Target, a winged helix DNA-binding protein from Eubacteriales: MEKNMPAADSIEAYRAVYWGLEALYGLCAKACGLSEMEYWVLLSLHDGVETQSAISGVLGVSRQTVNSACKLLVKKGLLSMEALEDNLRVKHMRLTEAGQQFVQDYMEEIFRIEEDVWRAFSQAERAALVSLTRKYSALMQAALEKKK

Starting nanobody, numbered sequentially along the chain: QVQLQESGGGLVQPGGSLRLSCAASGLTSRIKFMGWFRQAPGKEREFVAMIVWSVGTTDYADSVKGRFTISRDNGKNTVYLQMDSLKPEDTAVYYCAAMLKVSLLLQDPDAYDSWGQGTQVTVSS

Predicted structure:
């Protein structure tokens, strides 16, 4: 079981909780037969983000990382890319018919699970989780951008 | 309502090979994962291999990695287990199973919804 637990309000406790949640999403991707990056690329496409450059920006990862995941998704038949070539071009991505079916059959079940989990929270808890996570992110970003 | 039928079991010497087949019928469009499990006498059913139905991603028990290969025939509702370098400890009844829901419990037999009747594999000198 747990050994050497940090204090409940410490940054170490928060960090452990954060990485535990990250690991659960890794397992969700695995349950779909995908890598984590493949999962997030498909989710971004589902949400309307249609280019590798835009997905790279949303996910905070290199364009090479996004491109590698897209190639794997093309190989799986879930994604098609217009003009995906060796040189740099605007790449317009879309789900194939098989990709649309995959999202419906696998990823939408995960979305329903997320909704059920979310529904188990009170409205106040949901609002707090969103606002406090946003606050943490903003403070971290500000600290990392300090010039002094 | 998915029905599964295994075939291809038999008697083989150590180091030999067998190929098991599992034919699925019924509401096969509902299948999310297919798995192979085995049960030796007096032991609990244990995970062998699984495949994600749509995209073909696979996973294996450590005891069979590098020796066994699960695959699916495109256009057919049939899953195969190629078993190479067979050992006496591989002796068991092998079961095909299907899971009709997305789940994290991919190696847990209790999460699988449909089961075949099993096929005997015996590895003996």

All structures and binding outcomes described here were predicted by computer, and none was measured in an assay.

## Trial 1: T57Y

Following T57Y in the binder's CDR2, the complex showed impaired predicted binding. Neither the starting design nor the variant could be placed reliably on the target, so there were no contacts to explain the loss from exchanging a small polar side chain for a large aromatic one. The starting design remained the parent sequence.

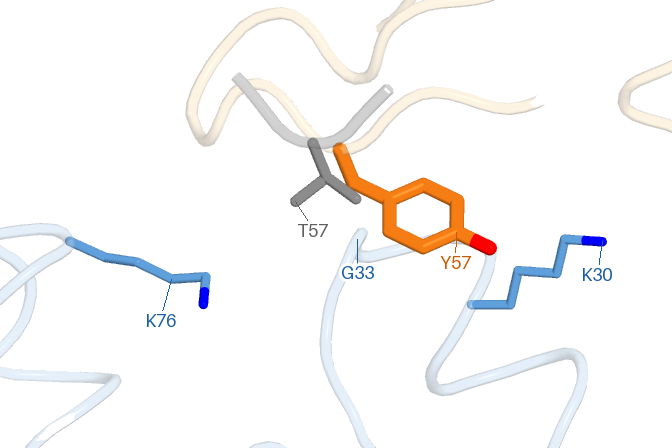
T57Y near target residues K30, G33 and K76, with the old side chain in gray, the new one in orange and the target's residues in blue. Only one of the repeated predictions is pictured each time, with dashes for its possible hydrogen bonds; the text counts only contacts that most of the models share.

## Trial 2: S54A

After S54A, also in CDR2, the binder was predicted to bind tighter. It now adopted a defined pose, in which A54 rested against the target's F102 and Y106 and made a backbone hydrogen bond to Y106.

Alanine is serine without the hydroxyl. A hydroxyl is costly to bury unless it finds a partner, so a plain methyl group may have been better suited to these two aromatic rings. S54A was carried into the parent sequence.

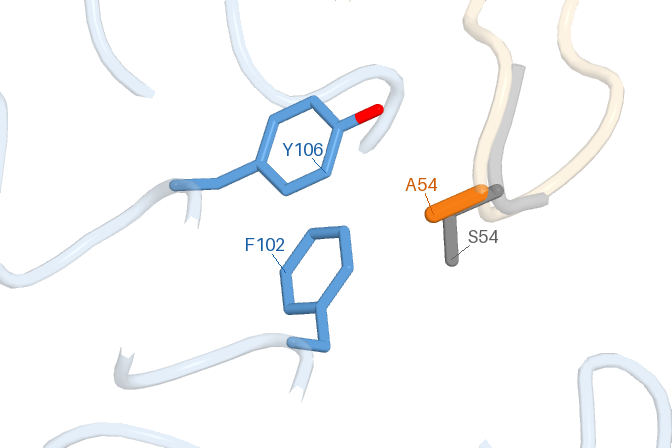
S54A beside the target's F102 and Y106.

## Trial 3: K32T, F33P and K101R

Due to K32T and F33P in CDR1, together with K101R in CDR3, the modelled interaction was severely undermined. In the parent sequence, the binder's K32 lay against the target's D105 and Y106, with a backbone hydrogen bond to the latter. Its F33 contacted target A31 and Y106, and its K101 grazed target E109. The variant had no dependable pose.

Threonine lacks lysine's reach and positive charge, while proline restricts the backbone and has no amide hydrogen to donate. Either could have disturbed CDR1, but no single mutation could be blamed, and all three were dropped.

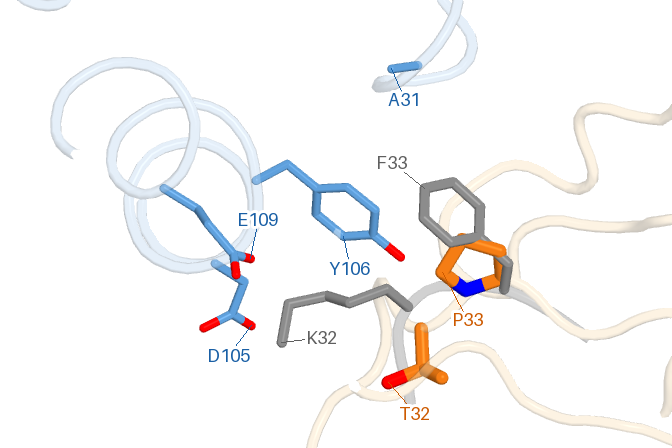
K32T and F33P, with the variant laid onto the earlier design's pose, near target A31, D105, Y106 and E109.

## Trial 4: F33I

Consider F33I in CDR1, which greatly improved predicted binding. The phenylalanine had packed against target A31 and Y106, whereas isoleucine only brushed A31. Elsewhere, the binder's V52 gained contact with target C32, its D59 with K30, and its K101 with E109. Meanwhile, binder V55 left target L78, and binder V102 lost both its packing on I110 and its backbone hydrogen bond to E109.

The mutated residue thus touched less of the target in a much better design. Perhaps the change let the surrounding loops settle differently, although these mixed shifts did not account for the size of the gain. F33I joined S54A in the parent sequence.

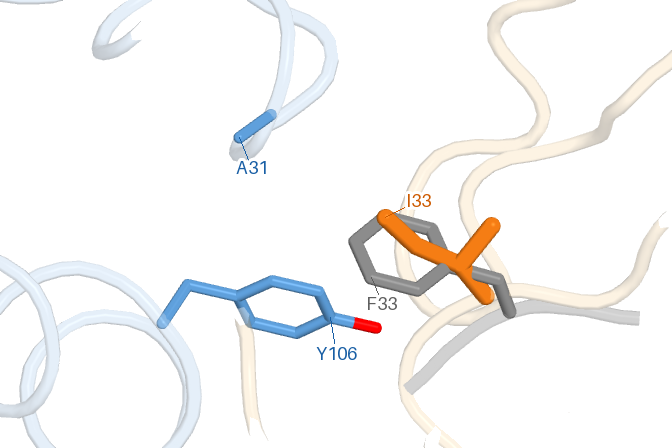
F33I near the target's A31 and Y106.

## Trial 5: L104F

One would expect the L104F variant, compared with the parent sequence, to bind the target more weakly. In CDR3, the leucine had contacted only target C28, while phenylalanine spread across L27, C28, A31 and I113. Binder V55 returned to target L78, and binder D59 stopped packing against K30.

An aromatic ring is a reasonable chemical match for this hydrophobic, helical surface, so the local contacts did not explain the loss. Touching more residues was evidently not enough in this sequence, and L104 stayed.

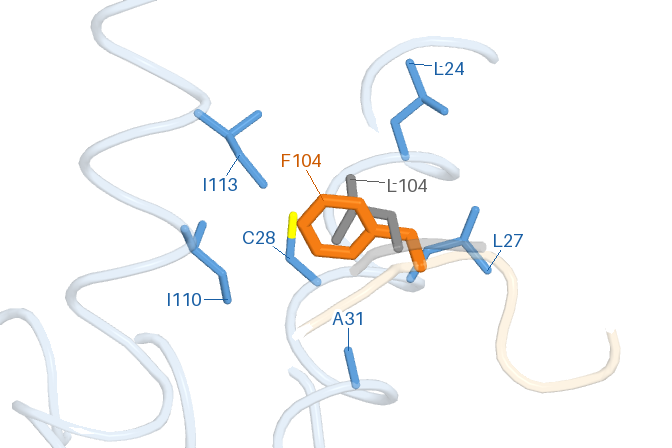
L104F among target residues L24, L27, C28, A31, I110 and I113.

## Trial 6: I33A, S103A and L104Y

Following I33A in CDR1 and S103A and L104Y in CDR3, the complex showed sharply impaired binding in the prediction. Binder A33 lost isoleucine's light touch on target A31, while A103 skimmed A31 much as serine had. Y104 sat against target L27 instead of C28. The binder's D59 and K101 also lost their packing on K30 and E109, although V55 reached L78 and V102 regained its backbone hydrogen bond to E109.

Alanine may have been too small at position 33, or tyrosine's hydroxyl unwelcome on the hydrophobic patch. The trial could not separate these possibilities, and the parent sequence was kept.

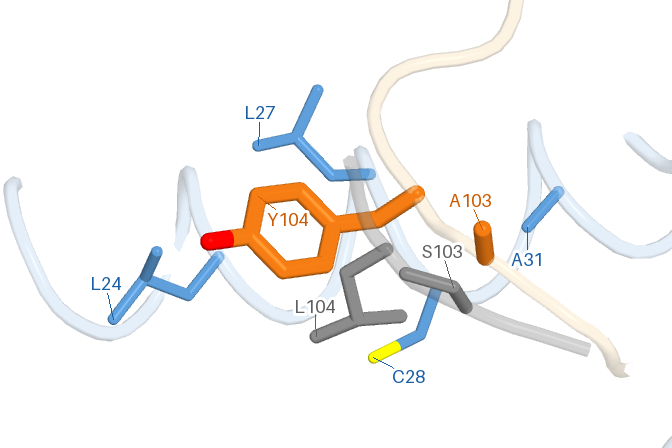
L104Y and S103A, shown with the target's L24, L27, C28 and A31.

## Trial 7: I33Y

After I33Y, the binder was predicted to bind about as before. Where isoleucine had only brushed target A31, tyrosine packed against it and hydrogen-bonded to its backbone, something the earlier phenylalanine had no hydroxyl to do. Binder V55 picked up target L78, and binder V102 recovered its contacts with I110 and its backbone hydrogen bond to E109.

Against this, binder V52 left target C32, and D59 lost both its packing and its salt bridge with K30. The gains and losses may have cancelled. The parent sequence kept I33.

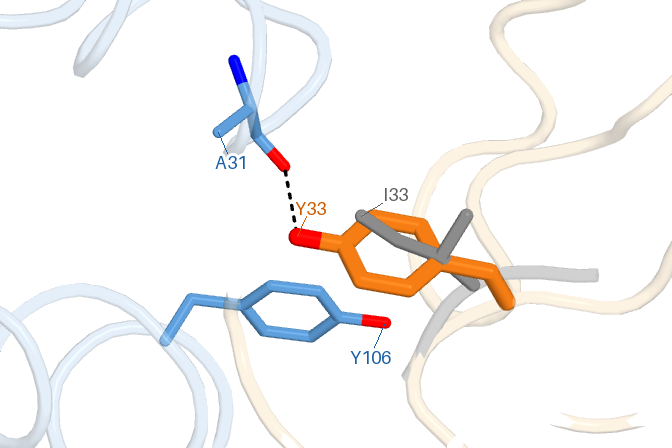
I33Y next to target A31 and Y106.

## Trial 8: S103F

Due to S103F in CDR3, the predicted interaction was weakened. Phenylalanine, like serine, made only glancing contact with target A31, so the added bulk found no new surface to cover. The binder's D59 and K101 lost their packing on K30 and E109, while V55 gained L78 and V102 gained the backbone hydrogen bond to E109.

A large hydrophobic group with little to bury against may have unsettled the loop without repaying the cost. S103 was retained.

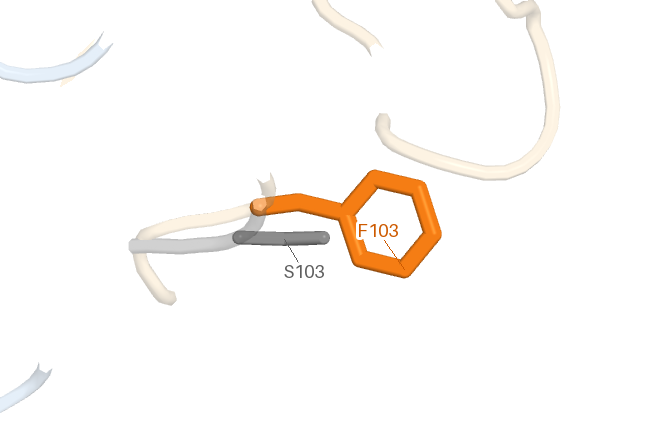
S103F, with no target residue close enough to be drawn.

## Trial 9: D59E, K101V and L104F

Consider D59E in CDR2 with K101V and L104F in CDR3, which together made predicted binding much worse. Binder E59 preserved the salt bridge to target K30 but not aspartate's packing against it. V101 still touched target E109, but being uncharged, it could not form lysine's salt bridge. F104 covered target L27, C28 and I113, where leucine had met only C28, and binder V55 regained L78.

Losing the charge pair with E109 was a plausible contributor. However, L104F had already been unfavorable by itself, and neither of the other mutations was tested alone. None was adopted here.

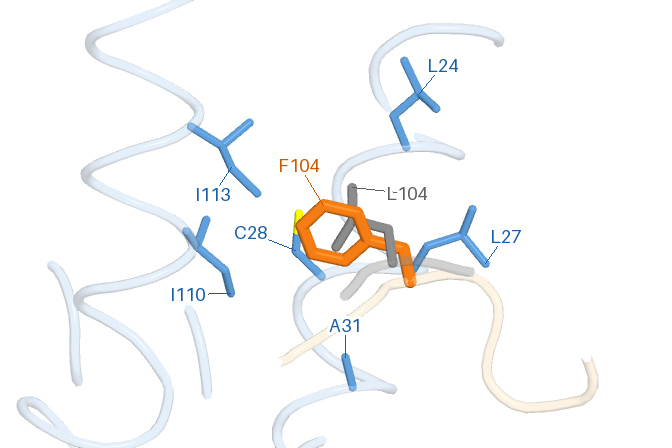
L104F from this variant, with target L24, L27, C28, A31, I110 and I113.

## Trial 10: V102Y

One would expect the V102Y variant to bind the target about as tightly as the parent sequence. This CDR3 tyrosine kept valine's contacts with target Y106 and E109 and added a hydrogen bond to the backbone of A31. Binder L104 gained A31 and E109, and V55 gained L78, but V52, D59 and K101 lost their packing on target G33, K30 and E109, respectively.

The position apparently had room for a larger side chain, yet the extra hydrogen bond brought no net benefit. The binder kept V102.

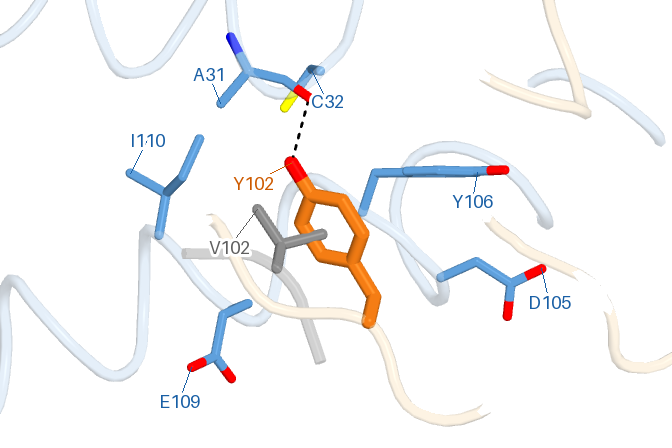
V102Y with target residues A31, C32, D105, Y106, E109 and I110.

## Trial 11: V52H

Following V52H in CDR2, the modelled complex showed heavily impaired binding. Valine had nestled against the target's C32, G33 and Y106. Histidine kept the first two and hydrogen-bonded to the backbone of target K30, A31 and G33, but lost Y106. Binder A54 also lost its backbone hydrogen bond to Y106, and D59 and K101 their packing on K30 and E109. Binder V55 and V102 recovered the contacts they had given up in trial 4.

The larger, polar ring may have drawn CDR2 away from Y106, a loss that new hydrogen bonds could not offset. V52 stayed in the parent sequence.

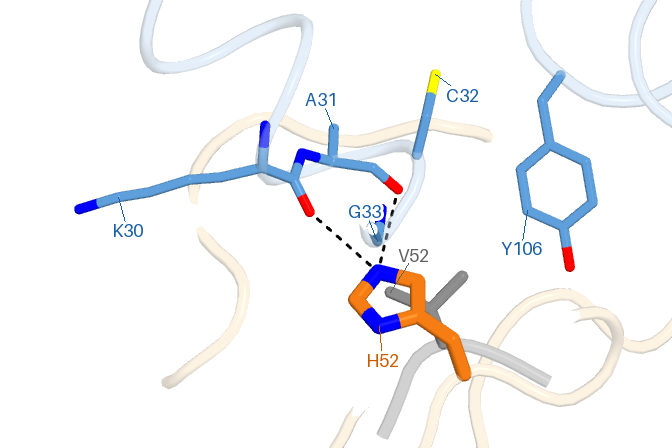
V52H near the target's K30, A31, C32, G33 and Y106.

## Trial 12: I33Y, L104F and A111S

After I33Y in CDR1 and L104F and A111S in CDR3, the binder was expected to bind tighter. Y33 replaced isoleucine's faint contact with a hydrogen bond to the target's A31 backbone and packing on both A31 and Y106. F104 extended leucine's contact with C28 to include L27, A31, I110 and I113. Binder residue 111 had no lasting contact with the target in either form. Binder V55 regained L78, while V52, D59 and K101 lost their packing on target C32, K30 and E109.

Alone, I33Y had been neutral and L104F unfavorable. Here each ring reached one additional target residue, Y106 and I110 respectively, suggesting that they fitted better in combination. An indirect effect of A111S on the loop was also possible. All three mutations entered the parent sequence.

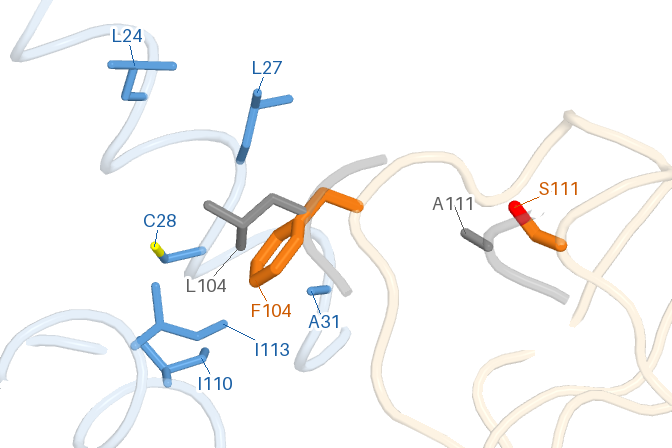
L104F and A111S, shown with target L24, L27, C28, A31, I110 and I113.

## Trial 13: Q107R

Due to Q107R in CDR3, the computed interaction was neither reinforced nor undermined to any clear degree. Neither glutamine nor arginine engaged the target consistently, so the new positive charge had no steady partner there. The salt bridge between binder D59 and target K30 disappeared, again without an evident penalty. The parent sequence kept Q107.

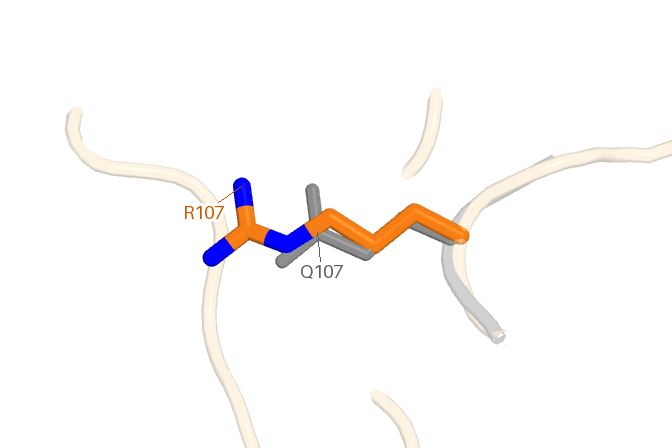
Q107R, with no target residue near enough to be shown.

## Trial 14: K32D, A54F and S103L

Consider K32D in CDR1, A54F in CDR2 and S103L in CDR3, which together worsened predicted binding drastically. In the parent sequence, binder K32 lay against target D105 and Y106, and A54 against target F102 and Y106, each with a backbone hydrogen bond to Y106. S103 only grazed A31. The variant could no longer be positioned with confidence.

Aspartate would bring a negative charge close to target D105, and phenylalanine might crowd a site that had suited a methyl group. Both explanations remained untested, and the three mutations were discarded.

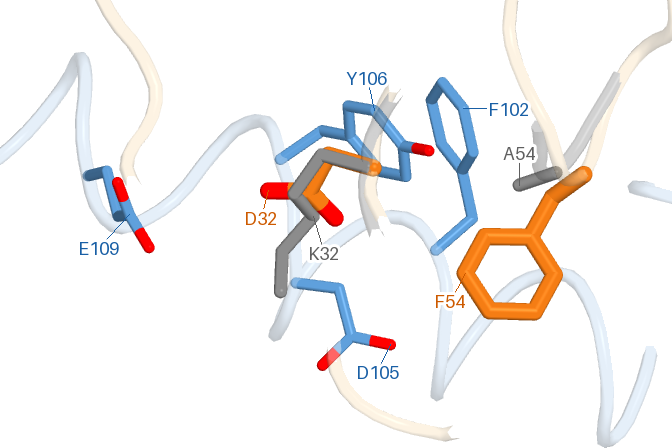
K32D and A54F, with the variant laid onto the earlier design's pose, near target F102, D105, Y106 and E109.

## Trial 15: V55F

One would expect the V55F variant, relative to the parent sequence, to bind the target more weakly. This CDR2 valine had contacted the target's G33, K76, L78 and F102. Phenylalanine retained the last three but lost G33, a loop residue with no side chain. A compact valine could probably approach that backbone more closely than a bulky ring could. V55 was kept.

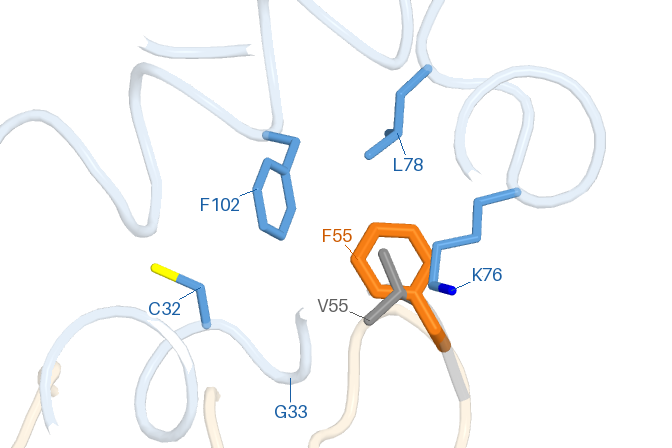
V55F among target residues C32, G33, K76, L78 and F102.

## The final design

The best design overall came from trial 12 and differed from the start by F33Y, S54A, L104F and A111S. Its predicted binding was far better than that of the starting design, and its interface was modelled with moderate confidence.

Final sequence: QVQLQESGGGLVQPGGSLRLSCAASGLTSRIKYMGWFRQAPGKEREFVAMIVWAVGTTDYADSVKGRFTISRDNGKNTVYLQMDSLKPEDTAVYYCAAMLKVSFLLQDPDSYDSWGQGTQVTVSS

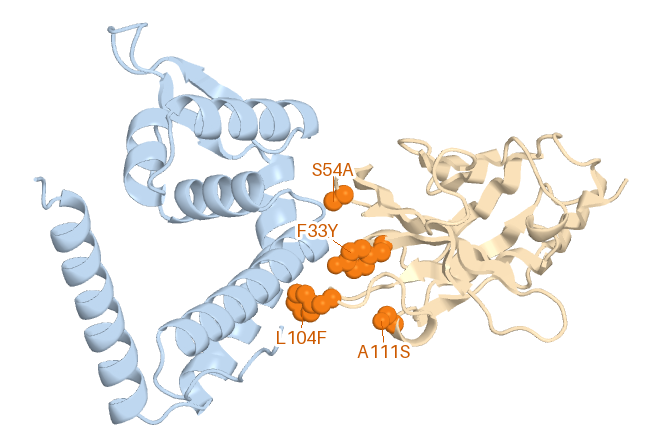
The whole final complex, with the target in pale blue, the binder in pale orange and the side chains that differ from the start as orange spheres.

## What the target wants from a binder

The predictions favored a binder gathered around the target's Y106, which was contacted by binder K32, Y33, V52, A54 and V102, with backbone hydrogen bonds from K32 and A54. CDR2 did best with small, nonpolar side chains: alanine at 54 against target F102 and Y106, and valines at 52 and 55 beside target G33. Binder T57 added a hydrogen bond to the G33 backbone.

Larger side chains had a place at binder position 33, where isoleucine or tyrosine served beside target A31, and at 104, facing the hydrophobic patch of L27, C28, A31, I110 and I113. Phenylalanine at 104 was favored only in company with Y33 and S111. Binder position 102 accepted valine or tyrosine. The salt bridge from binder D59 to target K30 was present in the final design but appeared dispensable.

The predictions argued against added bulk at binder positions 52, 55 and 103, and for caution in replacing K32, since both multiple mutants that changed it lost their pose. They did not reward extra contacts or hydrogen bonds for their own sake, least of all when the binder's hold on Y106 was loosened.